# Changing a minibinder against a Chloroflexota universal stress protein

The target was a universal stress protein from Chloroflexota.

Target sequence: MPRKLERVLVAVNGSPLDAEVVALSIHLARRDKAKIFVIYVIEVKRTLPLEATIEEEIVKGETILDNAEAVAESLGYQVETELLQAREAGPTIVDEAESRNVDMIVLGLPYKKRFGEFDIGRTVPYVLKNARCQVVLWREPLDRQAP

Starting binder: MVKKAFVAFADNAFPNIPVEPNADGSIDLDEVKAKSLAYNPDAKAVLVFDSDTDKLYEHPIYEEQ

Predicted starting complex, target first:
């Protein structure tokens, strides 16, 4: 019997996968009416103060989160969004999952190779090593490659 | 040898599943594939994460002809 899903954290990053990652999260959440939190993390360069106001990055982040809300609305599901600033997205995602007591984290995984090794950056490995809850990866569909 | 946590395939969605690594840190791929098929009978691949190298590998469940 599947465990009841109550709280889901979704990390978006401005990629074309964001809509599909949000849609997957809603598909997983719908049966149990789980609450969905969608976050975007602005990674602030270490040469700047952590609380630096980077207007362009804030506008970009707000746009990314507005698009996630629009996807959710089109699917008849409500999500909560939050824009965050931090040095690194991975630790922030894990910390937010703990502070919000989430059952599941959902991340996108861009396609690099059909089989074998992925170039998954720093965020996915950190979350996989440190999250105390279930993690779900949405792998980019293979039909996205041009014919 | 892949040593650590893994994620099983379900259509393009890969939830992690609990699998105990062997004493040498390796992962029993047949167990991962069996659990993935129990979760989604249509699963075609599994993902395995190696926390020593921070690399993620995709393994087909069925041999390609």

All structures and changes in binding described here were predicted by computation rather than measured.

## 1. Pro15Gln/Tyr57Phe

With Pro15Gln/Tyr57Phe, the binder's predicted affinity rose. Pro15, in the binder's second strand, had only grazed the target, whereas Gln15 hydrogen-bonded to target Gln134. Position 57 stayed peripheral, while binder Phe9 gained packing against target Leu24, Leu28 and Val136. Either change could have helped, and this design became the parent for the next step.

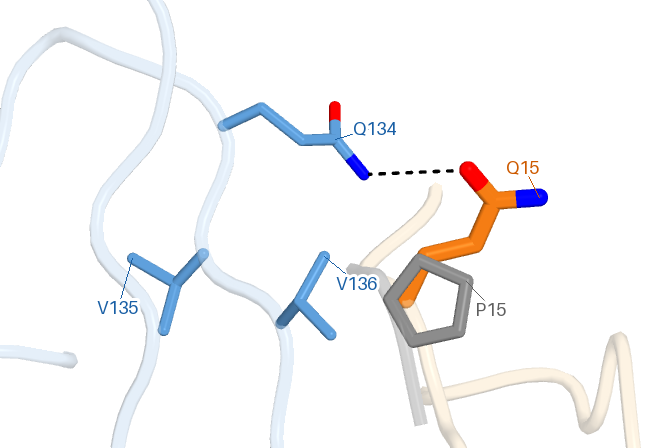
Pro15Gln beside target Gln134, Val135 and Val136, with the old side chain gray, the new one orange and target residues blue. The close-ups each come from a single predicted structure, whose polar contacts are dashed; the text follows the consensus of the predictions, so the two can differ.

## 2. Phe6Val/Leu56Phe

On a quick pass, Phe6Val/Leu56Phe seemed to hurt predicted binding. In the first strand, Phe6 had packed against target Leu128 and Leu137; the smaller valine scarcely reached Leu137. In the fourth, Phe56 reached both leucines but gave up target Leu109 and Phe118. The new ring apparently did not make up for these losses, and the parent was kept.

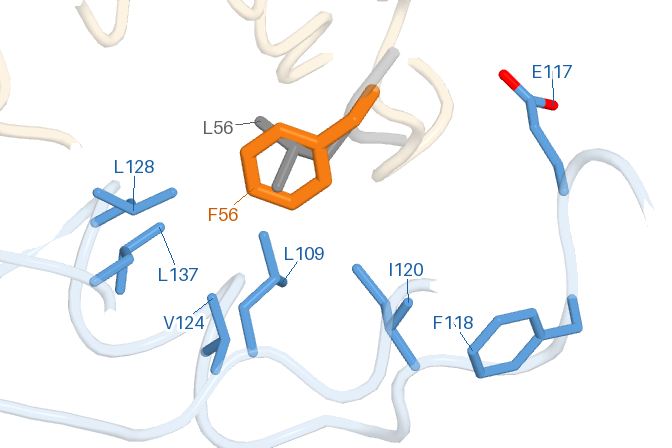
Leu56Phe among target Leu109, Phe118, Ile120, Val124, Leu128 and Leu137.

## 3. Asp11Trp/Asp54Tyr

For Asp11Trp/Asp54Tyr, predicted binding went down sharply. The backbone of loop residue Asp11 had hydrogen-bonded to target Arg139, but tryptophan found no lasting contact. Tyr54 still lay against target Pro125 and Lys129, yet lacked the negative charge for aspartate's salt bridge to that lysine. Either loss could have mattered, and neither change was kept.

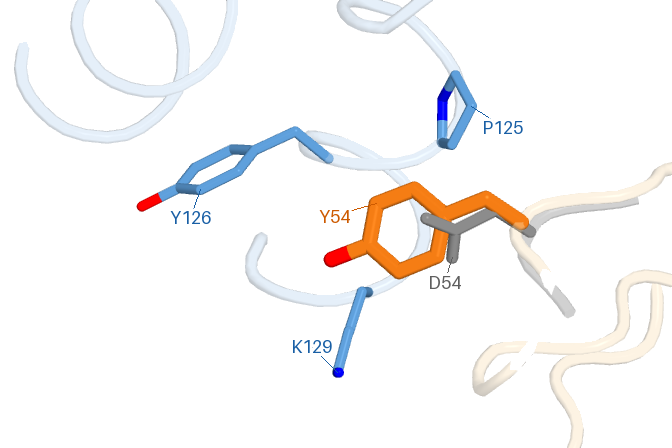
Asp54Tyr near target Pro125, Tyr126 and Lys129.

## 4. Phe49Leu/Leu56Met

Taken together, Phe49Leu/Leu56Met appeared to disfavor binding in the model. Leu49, in the third strand, kept the contacts with target Pro125 and Leu128 but lost Lys129, and Met56 lost target Leu109. Both side chains remained hydrophobic, which suggested that shape mattered as well. The parent stayed.

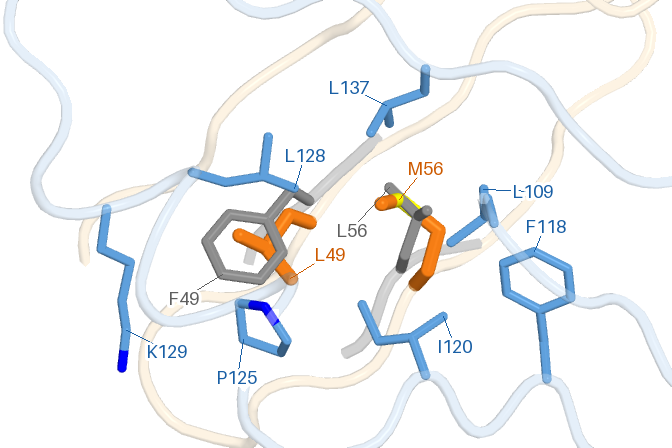
Phe49Leu/Leu56Met with target Leu109, Phe118, Ile120, Pro125, Leu128 and Lys129.

## 5. Asp11Met/Phe14Val

Against the parent, Asp11Met/Phe14Val was predicted to bind far more weakly. The backbone hydrogen bonds from position 11 to target Arg139 and from position 14 to target Leu137 survived. However, valine lost the packing of Phe14 against Arg139, and binder Phe6 and Phe9 also shed contacts. Backbone bonding alone seemed insufficient, and the pair was dropped.

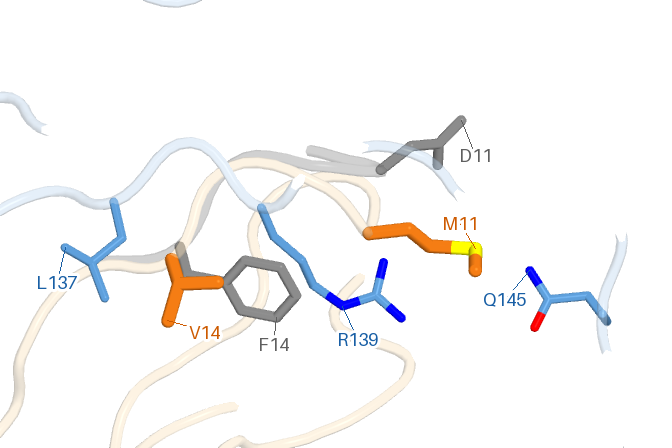
Asp11Met/Phe14Val beside target Leu137, Arg139 and Gln145.

## 6. Leu47Phe/Glu58Phe

In this model, Leu47Phe/Glu58Phe left the binder worse at binding. Phe47 kept leucine's contact with target Phe118 and added Leu109 and Arg139. But Phe58 could not replace glutamate's salt bridge to Arg139, and the bridge from binder Lys55 to target Glu117 also disappeared. The lost charge pairs probably outweighed the extra packing, so the parent stood.

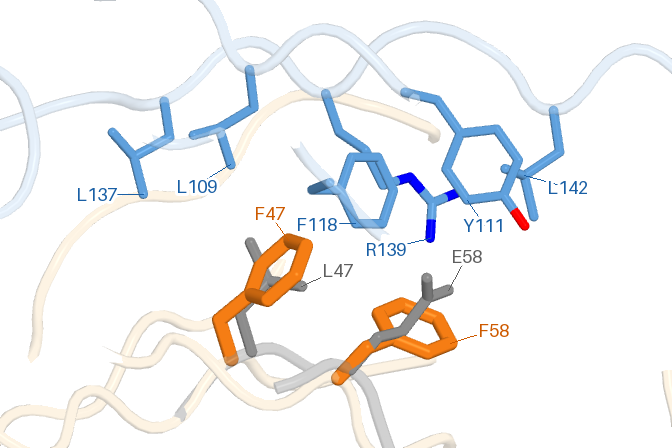
Leu47Phe/Glu58Phe near target Leu109, Phe118 and Arg139.

## 7. Asn16Phe/Asp54Ile

With Asn16Phe/Asp54Ile, predicted affinity fell steeply, and the pair was discarded. The binder could not be placed reliably, so only the old contacts offered clues. Asn16 had hydrogen-bonded to target Gln134 and Val135 through its side chain and backbone, and Asp54 had paired with target Lys129. Neither hydrophobic side chain could supply those polar interactions.

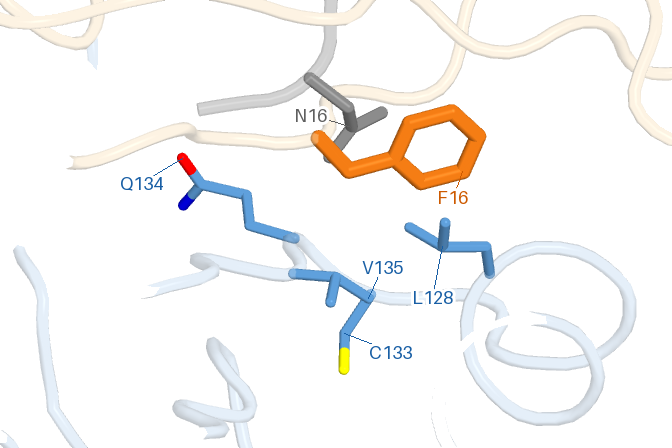
Asn16Phe near target Leu128, Cys133, Gln134 and Val135.

## 8. Ala8Gly/Asn16His

At first look, Ala8Gly/Asn16His seemed to help predicted binding. Position 8 had no steady contact before or after. His16 kept the backbone bonds to target Gln134 and Val135 but lost asparagine's side-chain bonds, so those seemed dispensable. Binder Phe9 and Gln15 newly reached target Met1, while Asp11 lost its bond to target Arg139. The contacts did not clearly explain the gain, but this design became the parent.

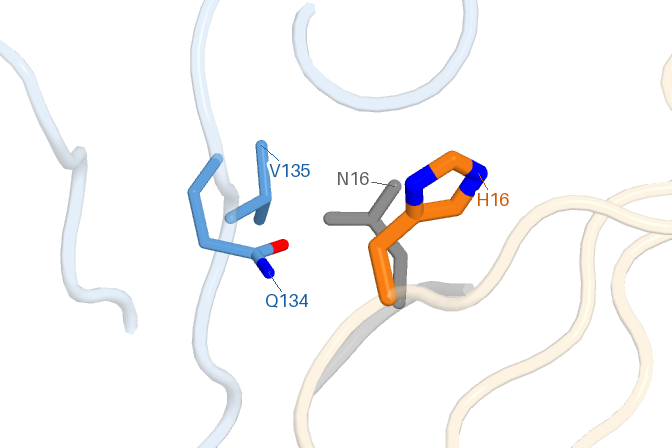
Asn16His beside target Gln134 and Val135.

## 9. Asn12Leu/Asp54Tyr

For Asn12Leu/Asp54Tyr, predicted binding dropped a long way, and the docking became uncertain. Loop residue Asn12 had nestled against target Trp138, Arg139 and Pro141, bonding to Arg139 through both backbone and side chain. Leucine's side chain could form no such bond, and tyrosine again removed the charge facing target Lys129. The parent was retained.

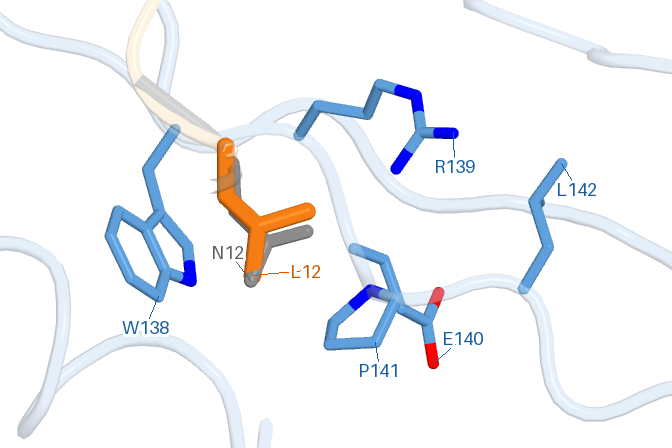
Asn12Leu beside target Trp138, Arg139 and Pro141.

## 10. Ala13Val/Gln15Leu

As a pair, Ala13Val/Gln15Leu appeared strongly to disfavor predicted binding. Val13 kept alanine's contact with target Leu24 and added Trp138, while Leu15 lost glutamine's hydrogen bond and packing with target Met1. Binder Phe9 came away from target Met1, Leu24 and Leu28, possibly because extra bulk nearby displaced it. Neither change was carried forward.

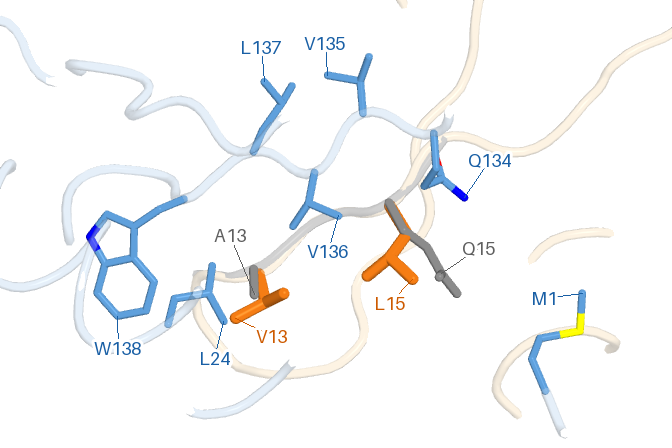
Ala13Val/Gln15Leu with target Met1, Leu24, Gln134, Val136 and Trp138.

## 11. Ala13Val/Phe57Arg

Compared with the parent, Ala13Val/Phe57Arg was weaker in the prediction and was set aside. Phe57 had rested on target Glu117, but arginine formed no salt bridge there and merely brushed Gly116. Val13 again added target Trp138, and binder Phe9 lost the same contacts as in step 10. That repetition suggested crowding by valine, though it was never tested alone.

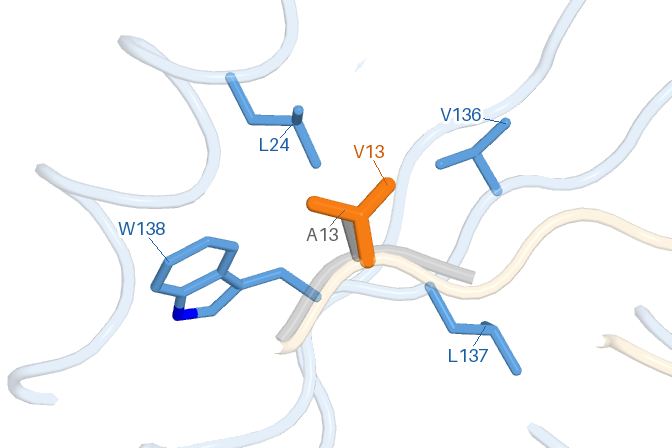
Ala13Val near target Leu24, Val136, Leu137 and Trp138.

## 12. Leu47Tyr/Phe49Ser

In the model, Leu47Tyr/Phe49Ser left the binder much worse at binding, with no dependable placement. Leu47 had touched target Phe118, and Phe49 had covered target Pro125, Leu128 and Lys129. Small, polar serine would probably leave that helical patch exposed, although tyrosine's bulk may also have interfered. The parent stayed.

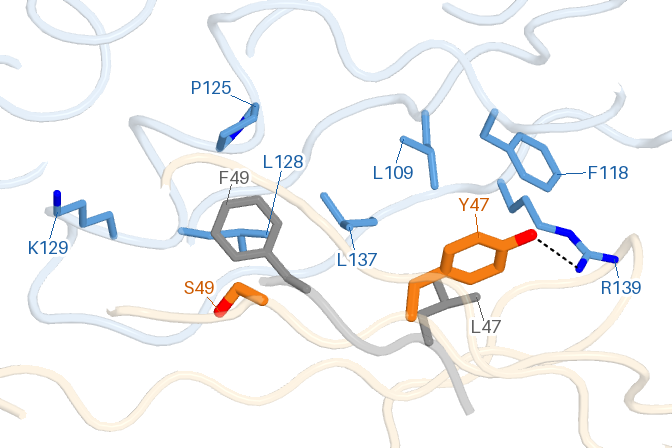
Leu47Tyr/Phe49Ser with target Phe118, Pro125, Leu128 and Lys129.

## 13. Phe49Leu/Glu58Lys

With Phe49Leu/Glu58Lys, expected affinity fell greatly, and no convincing complex emerged. Phe49Leu had accompanied a milder decline in step 4. Here, lysine also put a positive charge where Glu58 had paired with target Arg139, so repulsion plausibly deepened the loss. Both changes were dropped.

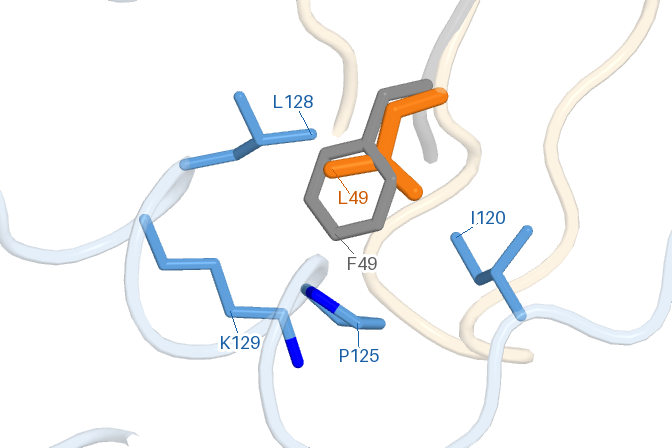
Phe49Leu near target Ile120, Pro125, Leu128 and Lys129.

## 14. Phe14Asp/His16Ala

On a quick reading, Phe14Asp/His16Ala seemed to hurt predicted binding badly, leaving the binder's position unresolved. The old residues had paired backbone to backbone with target Leu137 and Val135, respectively. Aspartate might have attracted target Arg139, but it removed the ring packed there and generally suits strands poorly. Alanine's share was unclear, and the parent was kept.

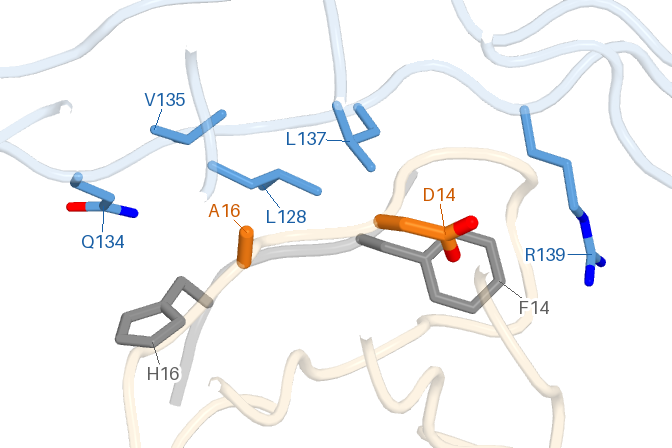
Phe14Asp/His16Ala along target Gln134, Val135, Leu137 and Arg139.

## 15. Ala10Gly/Leu56Ile

For Ala10Gly/Leu56Ile, predicted binding went up. Neither residue at loop position 10 held a steady contact, and Ile56 touched target Leu109, Phe118 and Ile120 just as leucine had. Binder Asp11 regained its backbone bond to target Arg139, while Phe9 lost target Leu24. Glycine may have let the loop settle, or isoleucine's branching near the backbone may have suited the strand. This design became the parent.

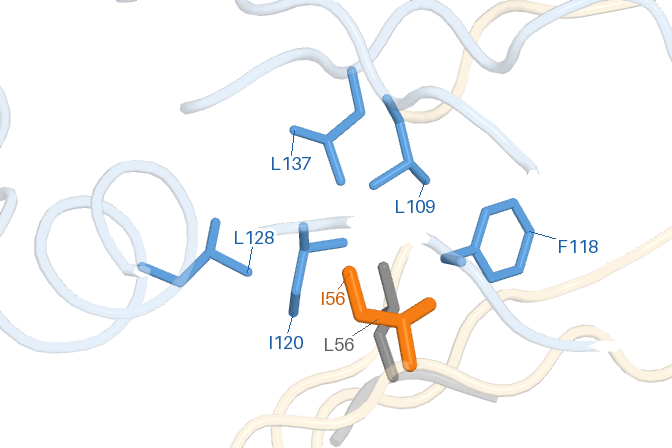
Leu56Ile against target Leu109, Phe118 and Ile120.

## 16. Asn12Glu/Phe14Tyr

Taken jointly, Asn12Glu/Phe14Tyr appeared heavily to disfavor modelled binding and was not kept. Glu12 preserved the backbone bond to target Arg139 but lost the side-chain bond, and formed no salt bridge. Tyr14 reproduced phenylalanine's contacts, while binder Glu58 lost its packing against Arg139. These modest differences did not fully explain so large a fall.

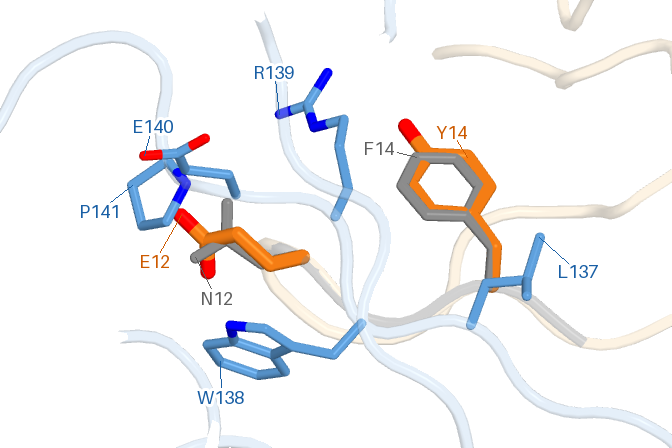
Asn12Glu/Phe14Tyr beside target Leu137, Trp138, Arg139 and Pro141.

## 17. Gln15Ile/Ile56Val

Set against the parent, Gln15Ile/Ile56Val was about equivalent in predicted binding. Gln15 had only skimmed the target in this parent, whereas isoleucine packed against target Gln134 and Val136. The shorter Val56 lost target Phe118, and binder Phe9 recovered target Leu24. Gains and losses may have cancelled, and the parent remained.

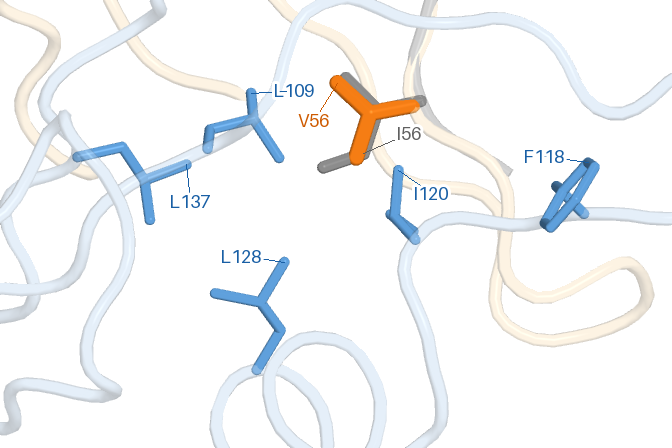
Ile56Val near target Leu109, Phe118 and Ile120.

## 18. Phe6Val/Gln15Leu

In this model, Phe6Val/Gln15Leu left the binder far worse at binding and was rejected. Val6 kept target Leu137 but lost Leu128 and Val135. Leu15 packed against target Gln134, while binder His16 lost its backbone bond to that residue. Each change had appeared in an earlier decline, so both remained suspect.

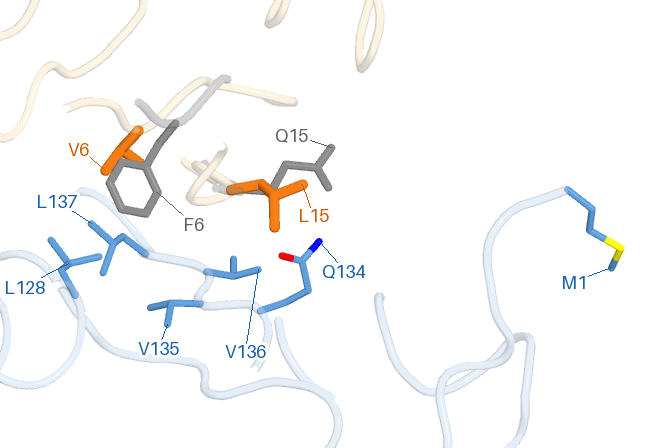
Phe6Val/Gln15Leu with target Leu128, Gln134, Val135 and Leu137.

## The resulting design

The best design came from step 15 and carried Ala8Gly/Ala10Gly/Pro15Gln/Asn16His/Leu56Ile/Tyr57Phe. It was predicted to bind far better than the starting binder, with a confidently modelled interface.

Final binder: MVKKAFVGFGDNAFQHIPVEPNADGSIDLDEVKAKSLAYNPDAKAVLVFDSDTDKIFEHPIYEEQ

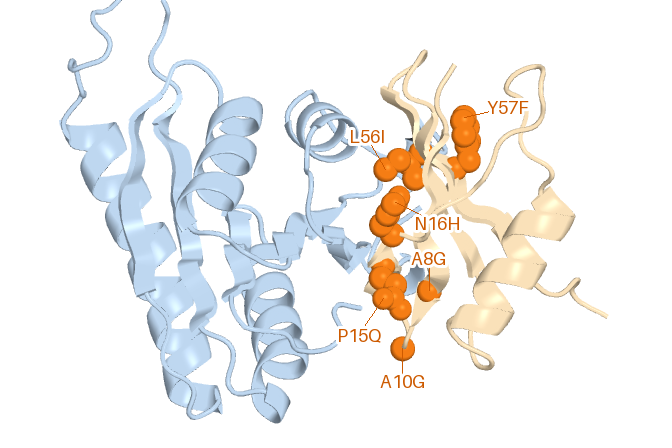
The whole final complex, with the target pale blue, the binder pale orange and side chains that differ from the start as orange spheres.

## What this target wanted from a binder

The predictions favored backbone pairing from binder Asn12, Phe14 and His16 to target Arg139, Leu137 and Val135. Asparagine suited position 12, phenylalanine 14 and a polar residue 16, while position 15 accommodated glutamine or isoleucine.

They also favored fitted hydrophobic packing: binder Phe6 on target Leu128, Val135 and Leu137; Phe9 on target Leu28 and Val136; Phe49 on target Pro125, Leu128 and Lys129; and a branched aliphatic residue at 56 against target Leu109 and Ile120. Small Ala13 suited target Leu24, and Leu47 suited target Phe118. Salt bridges joined binder Asp54, Lys55 and Glu58 to target Lys129, Glu117 and Arg139, respectively.

The predictions argued against removing the acids at 11, 54 or 58, shrinking the rings at 6, 14 or 49, enlarging 13 or 47, and placing leucine at 15 or phenylalanine or methionine at 56. Because every step combined two changes, these preferences remained inferences.